# Designing a minibinder against the methyltransferase RsmD

The target is RsmD, a 16S rRNA guanine methyltransferase from Erysipelothrix sp.: MRIIAGKHRSRQLESVPSDKTRPTLDQVKESLFQRIGPFFEGGTLLDLFAGSGSIGLEALSRGMERVTMVDQQRRAIETIKKNVSALAEDDNVRIMAMPYQKAISLLSKEEQTFDYIYLDPPYDFGKYGELLAQVVGLLKEDGIVLLELSEEQSSIENDLELADVYRYRNATIYKFVKRTAASN

The starting design is a 94-residue minibinder: SNKDDNDFTLEGVARRIRRYVRFLVKIGVPLSEKTLEEIEKALEEAEKKGESAIKLIEKIIKILELLANLGNDEIEDFIKWLKDLKERVKEALQ

Modelled complex:
Amino acid sequence: MRIIAGKHRSRQLESVPSDKTRPTLDQVKESLFQRIGPFFEGGTLLDLFAGSGSIGLEALSRGMERVTMVDQQRRAIETIKKNVSALAEDDNVRIMAMPYQKAISLLSKEEQTFDYIYLDPPYDFGKYGELLAQVVGLLKEDGIVLLELSEEQSSIENDLELADVYRYRNATIYKFVKRTAASN
Amino acid sequence: SNKDDNDFTLEGVARRIRRYVRFLVKIGVPLSEKTLEEIEKALEEAEKKGESAIKLIEKIIKILELLANLGNDEIEDFIKWLKDLKERVKEALQ
């Protein structure tokens, strides 16, 4: 897999070993960032199931300021560290080697909020509404949650507003935003 | 609004184009002073006259094709992105 655009364009990333090749990840990543970017002027991203760190490193390459990457698997953390170091992004990445629930608890205690929250949970996760509810407190007022699923869901009960759905051959990305209240 | 990936108004499109240009300048893509001036002029005129977002996009593509070094990958990607944005604006207007 590779960085598609920005200051690290064409740089190769190490993959986390899996039982399947994911050649469509670069295509999904390219399409997603064309929609939500293609470039950023600062901002922060949380990746709760970071894997290789591909999404967060793409965001940094495209101008994002800081990224927090969470994964509980030792092989994923080792891969993230290699990729971050190879791109010299160590100062712009926070790596949290822990289960996602513990990361949410710590980030909430620290009063951290993010412009983007990326969620690519394992298939068979099954509790997407609960996951969305758990991350709402980490989302900035104008922030965006991106939920990547391998199978389209008929509905996901949650307190966010579904703003868009991006459909690909082997994945569907749901875009959620906070409901707009006229507070002014 | 909540990030502008679905803002296909003239204002939203103009904002995204300016952000793209600022990023290209920041990373050292060689855009001439004349190219930058013509882009900003097209943006300002479109905003003043309330031109369609499609017409603005078409003007920016023409400026890049006439004035920029098309051998540069970043400039070619910018043109490609503008063509895709034009199609998305068309779809949103239907």

The site centers on the target's Gln34 to Gly43, where a helix runs into a loop bearing Pro38, Phe39 and Glu41. The binder's helix 1 lies against this stretch, while helix 4 reaches the target's Arg9. The binder's N-terminal tail extends toward the target's Asp115, Tyr116 and Asp142.

All structures and binding verdicts here are computed, and none has been checked by experiment. Each step makes substitutions in the working design, the best binder so far, and is judged against it.

## The tail and helix 1

Asn2 to Asp, Lys3 to Asp and Asp5 to Pro: a worse binder, by prediction. Neither new aspartate holds a steady contact, and Lys3's salt bridge to the target's Asp115 is gone. Pro5 still rests on the target's Arg35 and Ile36 but gives up a hydrogen bond to Tyr166 and a salt bridge to Lys175. Any of these losses could matter, and the starting design stays.

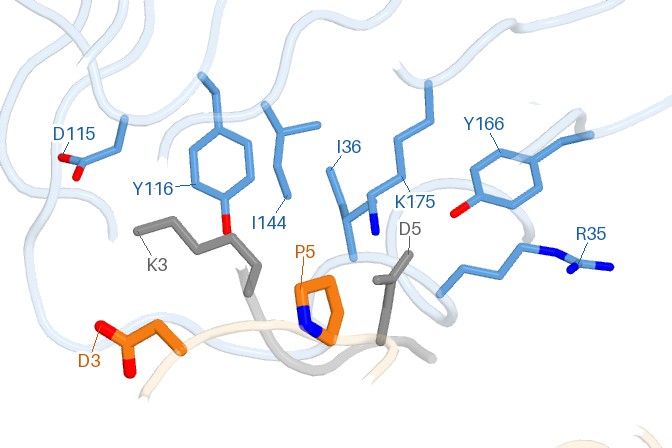
Asp5 to Pro and Lys3 to Asp near the target's Arg35, Asp115, Tyr166 and Lys175, with old side chains gray, new ones orange and target residues blue. The close-ups each come from a single predicted structure, whose polar contacts are dashed; the text follows the consensus of the predictions, so the two can differ.

Ile27 to Leu is likely beneficial for binding in the model. This helix 1 isoleucine has no lasting contact, whereas leucine settles against the target's Gly6 and Lys7. Branching farther from the backbone probably suits that surface. Leu27 joins the working design, even though Lys3 loses its bridge to the target's Asp115.

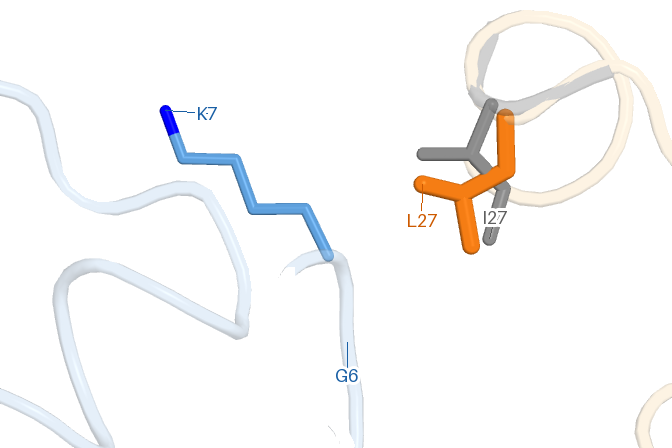
Ile27 to Leu beside the target's Gly6 and Lys7.

## Helix 4 and the tail

The way I read the prediction, Asn2 to Gln, Lys3 to Ser and Asp73 to Glu together are a non-event for binding. In the tail, light packing on the target's Val177 gives way to glancing contacts with Tyr116 and Asp142. On helix 4, Glu73 forms a salt bridge with the target's Arg9, which Asp73 only brushes. None of the three is kept here.

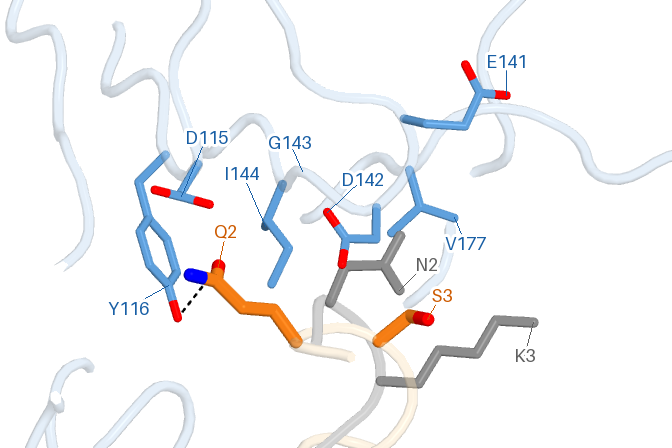
Asn2 to Gln and Lys3 to Ser near the target's Tyr116, Asp142 and Val177.

For Asp73 to Glu alone, the computed verdict is neutral. The longer acid again bridges to the target's Arg9, but exposed charge pairs compete with water and may add little. Asp73 stays.

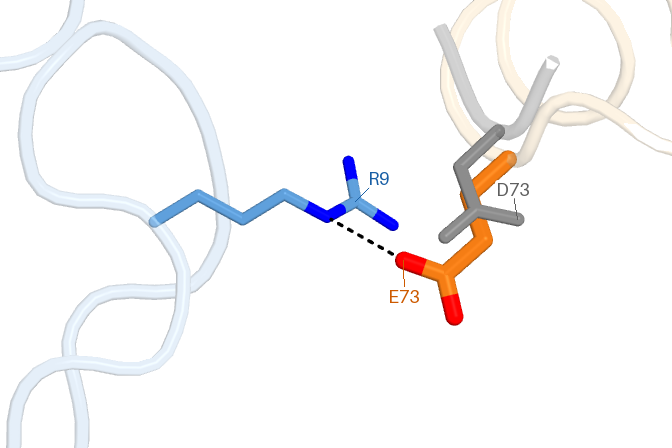
Asp73 to Glu with the target's Arg9.

Lys80 to Tyr, placed in the working design, shifts predicted binding sharply for the worse. This helix 4 position goes from grazing the target's Glu30 to grazing Gln34, and the binder's Phe23 leaves the target's Gly6. Such small changes do not explain so large a drop. Lys80 is retained.

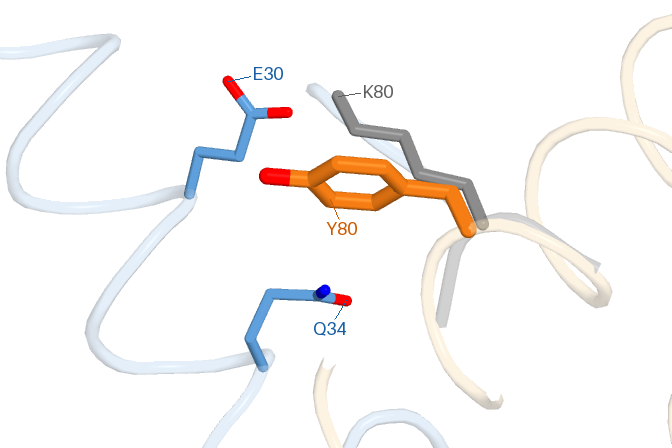
Lys80 to Tyr near the target's Glu30 and Gln34.

Lys3 to Ser and Asp7 to Glu: a better predicted binder. Neither old residue has a steady partner in the working design. Ser3 nestles against the target's Asp115 and Tyr116, hydrogen bonding through its own backbone to Tyr116 and also to the backbone of Asp142. Glu7 reaches the target's Arg35 for a salt bridge, despite Asp164 nearby.

The binder's Ser1 and Asn2 gain hydrogen bonds too, so the tail appears to dock as a unit. Both substitutions carry forward with shared credit; Ser3 brought no gain in its earlier combination.

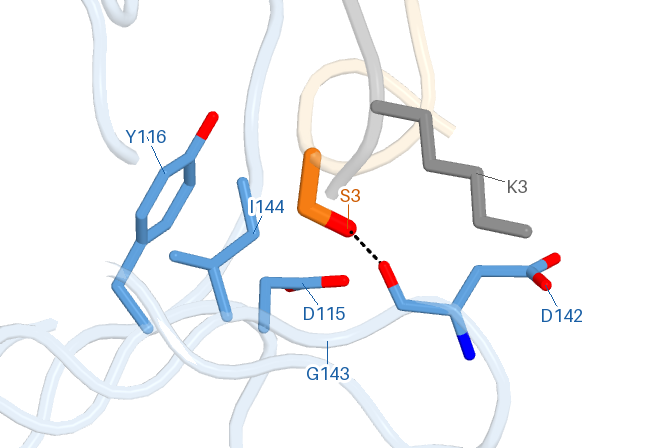
Lys3 to Ser near the target's Asp115, Tyr116 and Asp142, with the old binder laid onto the new pose.

Asp73 to Asn with Glu74 to Leu is likely very detrimental to binding, the model suggests. Asn73 has no steady contact, and Leu74 only skims the target's Arg9, where glutamate made a salt bridge. The binder shifts, and Ser1 and Asn2 lose their new hydrogen bonds. Removing both acids beside an arginine is a plausible cause, and the pair is dropped.

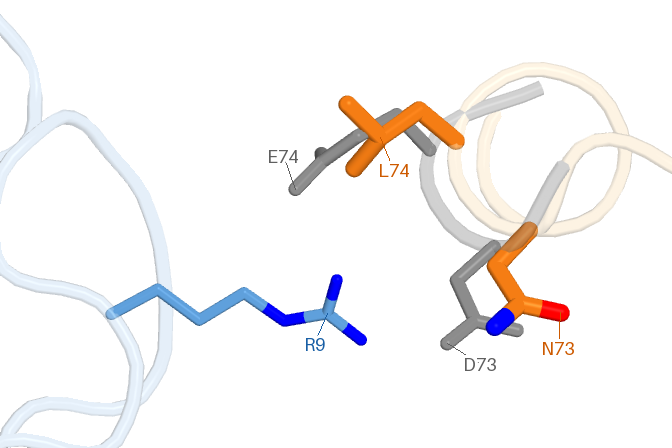
Glu74 to Leu and Asp73 to Asn with the target's Arg9.

As I see the modelled result, Asn2 to Gln, Phe23 to Met and Glu74 to Gln are a gain for binding. Gln2 keeps asparagine's contacts with the target's Phe40 and Gly42 and adds a hydrogen bond to the backbone of Glu41. On helix 1, Met23 retains only the target's Phe39, giving up the ring's contacts with Gly6, Arg62 and Gly63.

Gln74 still lies against the target's Arg9, while the binder's Asp73 takes over the salt bridge. One acid there may therefore be enough. All three substitutions are kept, with none separately credited.

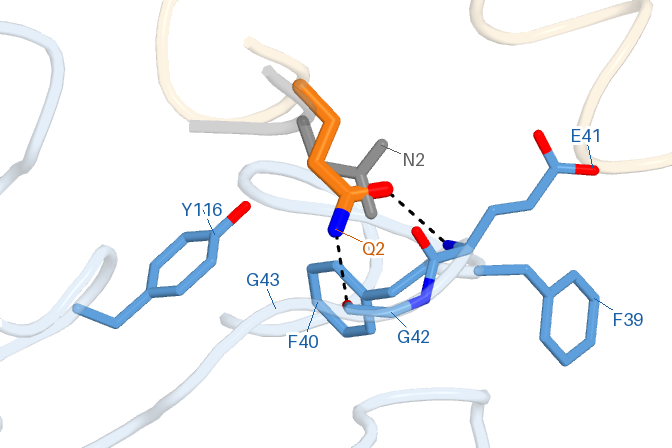
Asn2 to Gln beside the target's Phe40, Glu41 and Gly42.

## Around the target's Arg35 and Phe39

Looking at Gln2 to Asp, Glu7 to Asp and Met23 to Arg, the predicted verdict is strongly unfavorable. No reliable bound arrangement emerges, so there are no new contacts to read. Shorter side chains might miss the target's Glu41 backbone and Arg35, and arginine puts a charge where methionine met the target's Phe39. The working design stands.

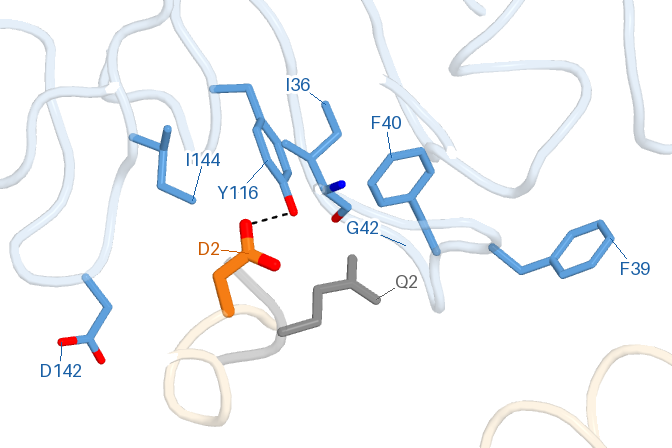
Gln2 to Asp, shown with the target's Phe39, Phe40 and Gly42.

Glu7 to Lys shifts computed binding unfavorably. The salt bridge to the target's Arg35 disappears, and the lysine sits near another positive charge, the target's Lys175. Ser3 also loses its hydrogen bond to the target's Tyr116. Glu7 stays, its acid apparently helping to hold the tail.

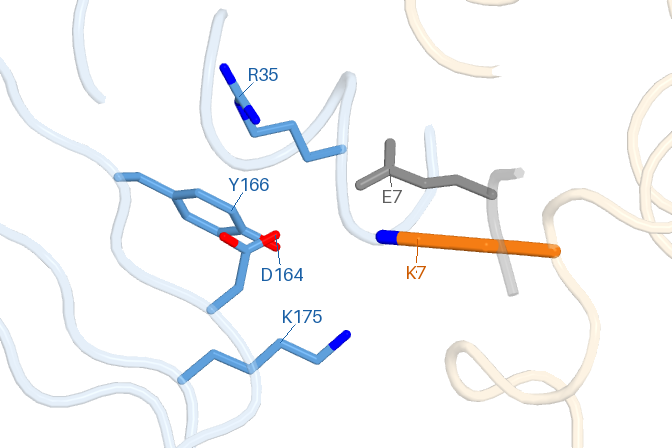
Glu7 to Lys among the target's Arg35, Asp164 and Lys175.

Tyr20 to Glu, Arg22 to Lys and Gln74 to Leu: a far worse binder in the prediction. The model cannot place this variant with confidence. It lacks the ring that covered the target's Pro38 and Phe39, the arginine paired with Glu41 and the amide beside Arg9. Losing the ring is a reasonable suspect, but the effects cannot be separated, and all three are discarded.

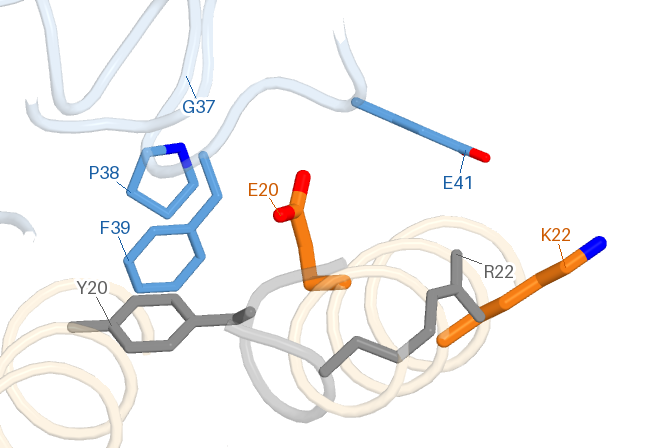
Tyr20 to Glu and Arg22 to Lys with the target's Pro38, Phe39 and Glu41.

## Near the target's Asp142

Asp4 to Arg with Asp77 to Glu is expected to be neutral for binding. Arg4 rests on the target's Asp142 without aspartate's like charge, and Glu77 turns a faint contact with the target's Arg9 into a salt bridge. Both look sensible chemically, yet neither carries forward.

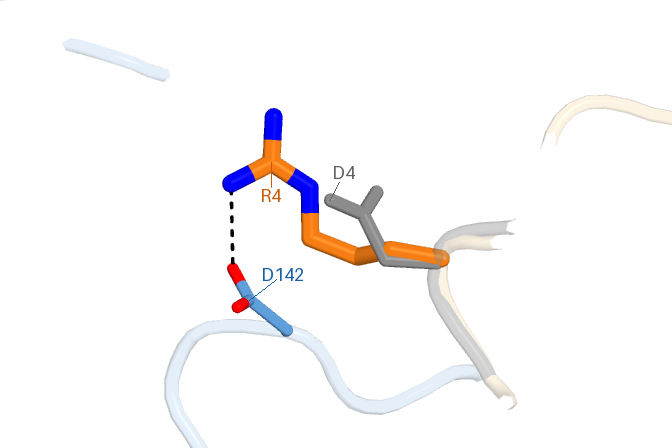
Asp4 to Arg beside the target's Asp142.

To my eye, Asp4 to Arg alone is another predicted non-event. Here the arginine hydrogen bonds to the target's backbone at Glu141 and Lys178 and lies against Asp142 and Val177. The added contacts bring no evident benefit, so Asp4 remains.

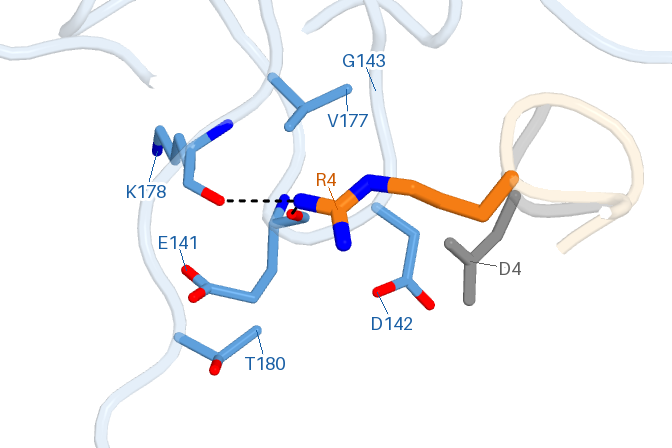
Asp4 to Arg near the target's Glu141, Asp142, Val177 and Lys178.

## Helix 1 against the central loop

For Arg19 to Glu, the modelled verdict is heavily unfavorable. Arginine hydrogen bonds to the backbone of the target's Phe39 and lies across Phe40 and Glu41. Glutamate cannot donate that bond and brings a negative charge up to Glu41. The binder's Gln2, Ser3 and Glu7 lose polar contacts too, suggesting that the damage spreads to the tail. Arg19 stays.

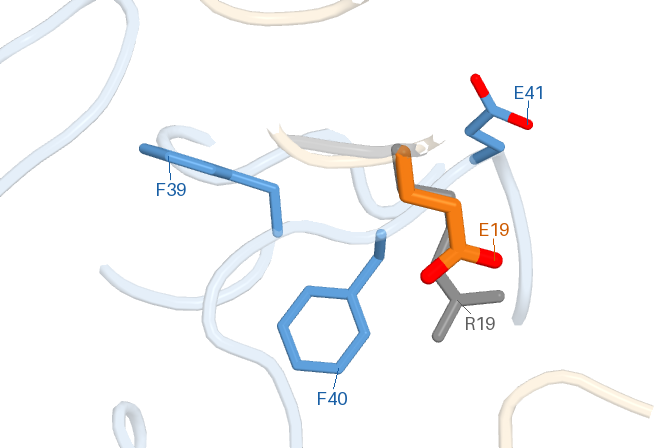
Arg19 to Glu with the target's Phe39, Phe40 and Glu41.

Arg16 to Tyr moves predicted binding far in the unfavorable direction. Arginine hydrogen bonds to the backbone of the target's Arg35, near a helix end where exposed carbonyls tend to welcome positive charge. Tyrosine merely brushes the target's Gly37, and Gln2 loses its hold on the target's Phe40 and Gly42. Arg16 is kept.

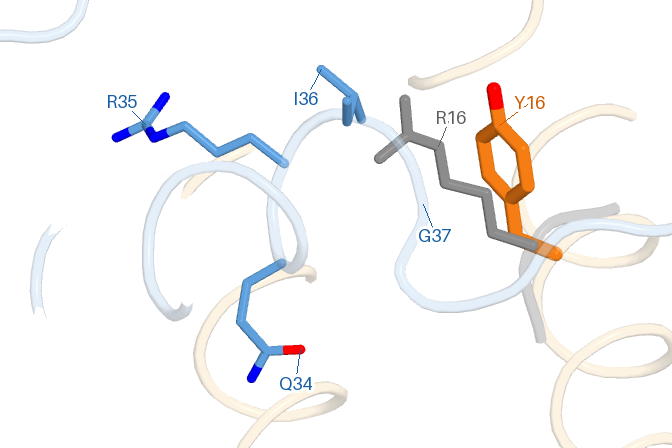
Arg16 to Tyr near the target's Arg35 and Gly37.

Gln2 to Ala, Glu7 to Asp and Tyr20 to Gln: a worse binder, as computed. The binder shifts, and Ala2 trades glutamine's hydrogen bonds for packing on the target's Tyr116, Gly143 and Ile144, while Ser3 leaves Tyr116. Asp7 has no steady partner. Gln20 still covers the target's Pro38 and Phe39 and adds a hydrogen bond to the Phe39 backbone, so the trouble may lie in the tail. The set is not kept.

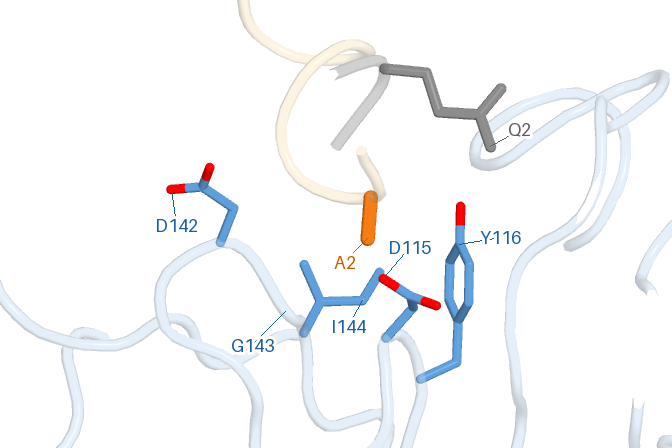
Gln2 to Ala near the target's Tyr116, Gly143 and Ile144, with the old binder laid onto the new pose.

## What the target wants

The best design overall carries Gln2, Ser3, Glu7, Met23, Leu27 and Gln74. It has a confidently modelled interface and is predicted to bind far better than the start: SQSDDNEFTLEGVARRIRRYVRMLVKLGVPLSEKTLEEIEKALEEAEKKGESAIKLIEKIIKILELLANLGNDQIEDFIKWLKDLKERVKEALQ

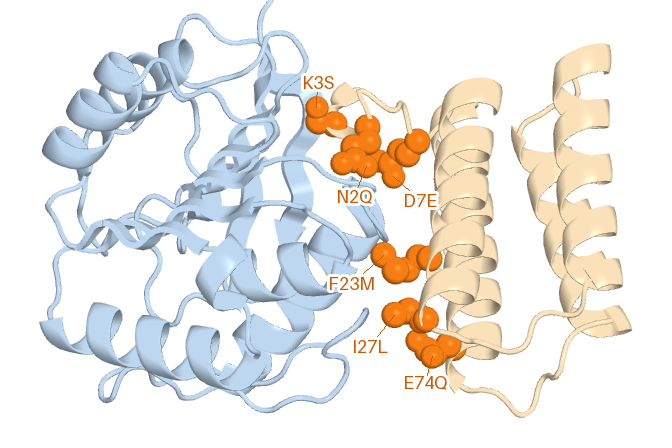
The final complex, with the target pale blue, the binder pale orange and side chains that differ from the start as orange spheres.

On helix 1, the predictions favor arginines at 16 and 19 that donate hydrogen bonds to the target's backbone, and leucine at 27 against the target's Gly6 and Lys7. Single substitutions support each choice. The binder's Tyr20, Met23 and Trp81 cover the target's Pro38 and Phe39, and Arg22 pairs with Glu41, though none is tested alone.

In the tail, they favor an acid at 7 long enough to reach the target's Arg35. Small, polar Ser3 and hydrogen-bonding Gln2 also fit, but enter only in combinations. On helix 4, they suggest keeping an acid beside the target's Arg9, while lengthening Asp73 adds no clear benefit.

The predictions argue against lysine at 7, glutamate at 19 and tyrosine at 16 or 80, and against removing the acids at 73 and 74 together.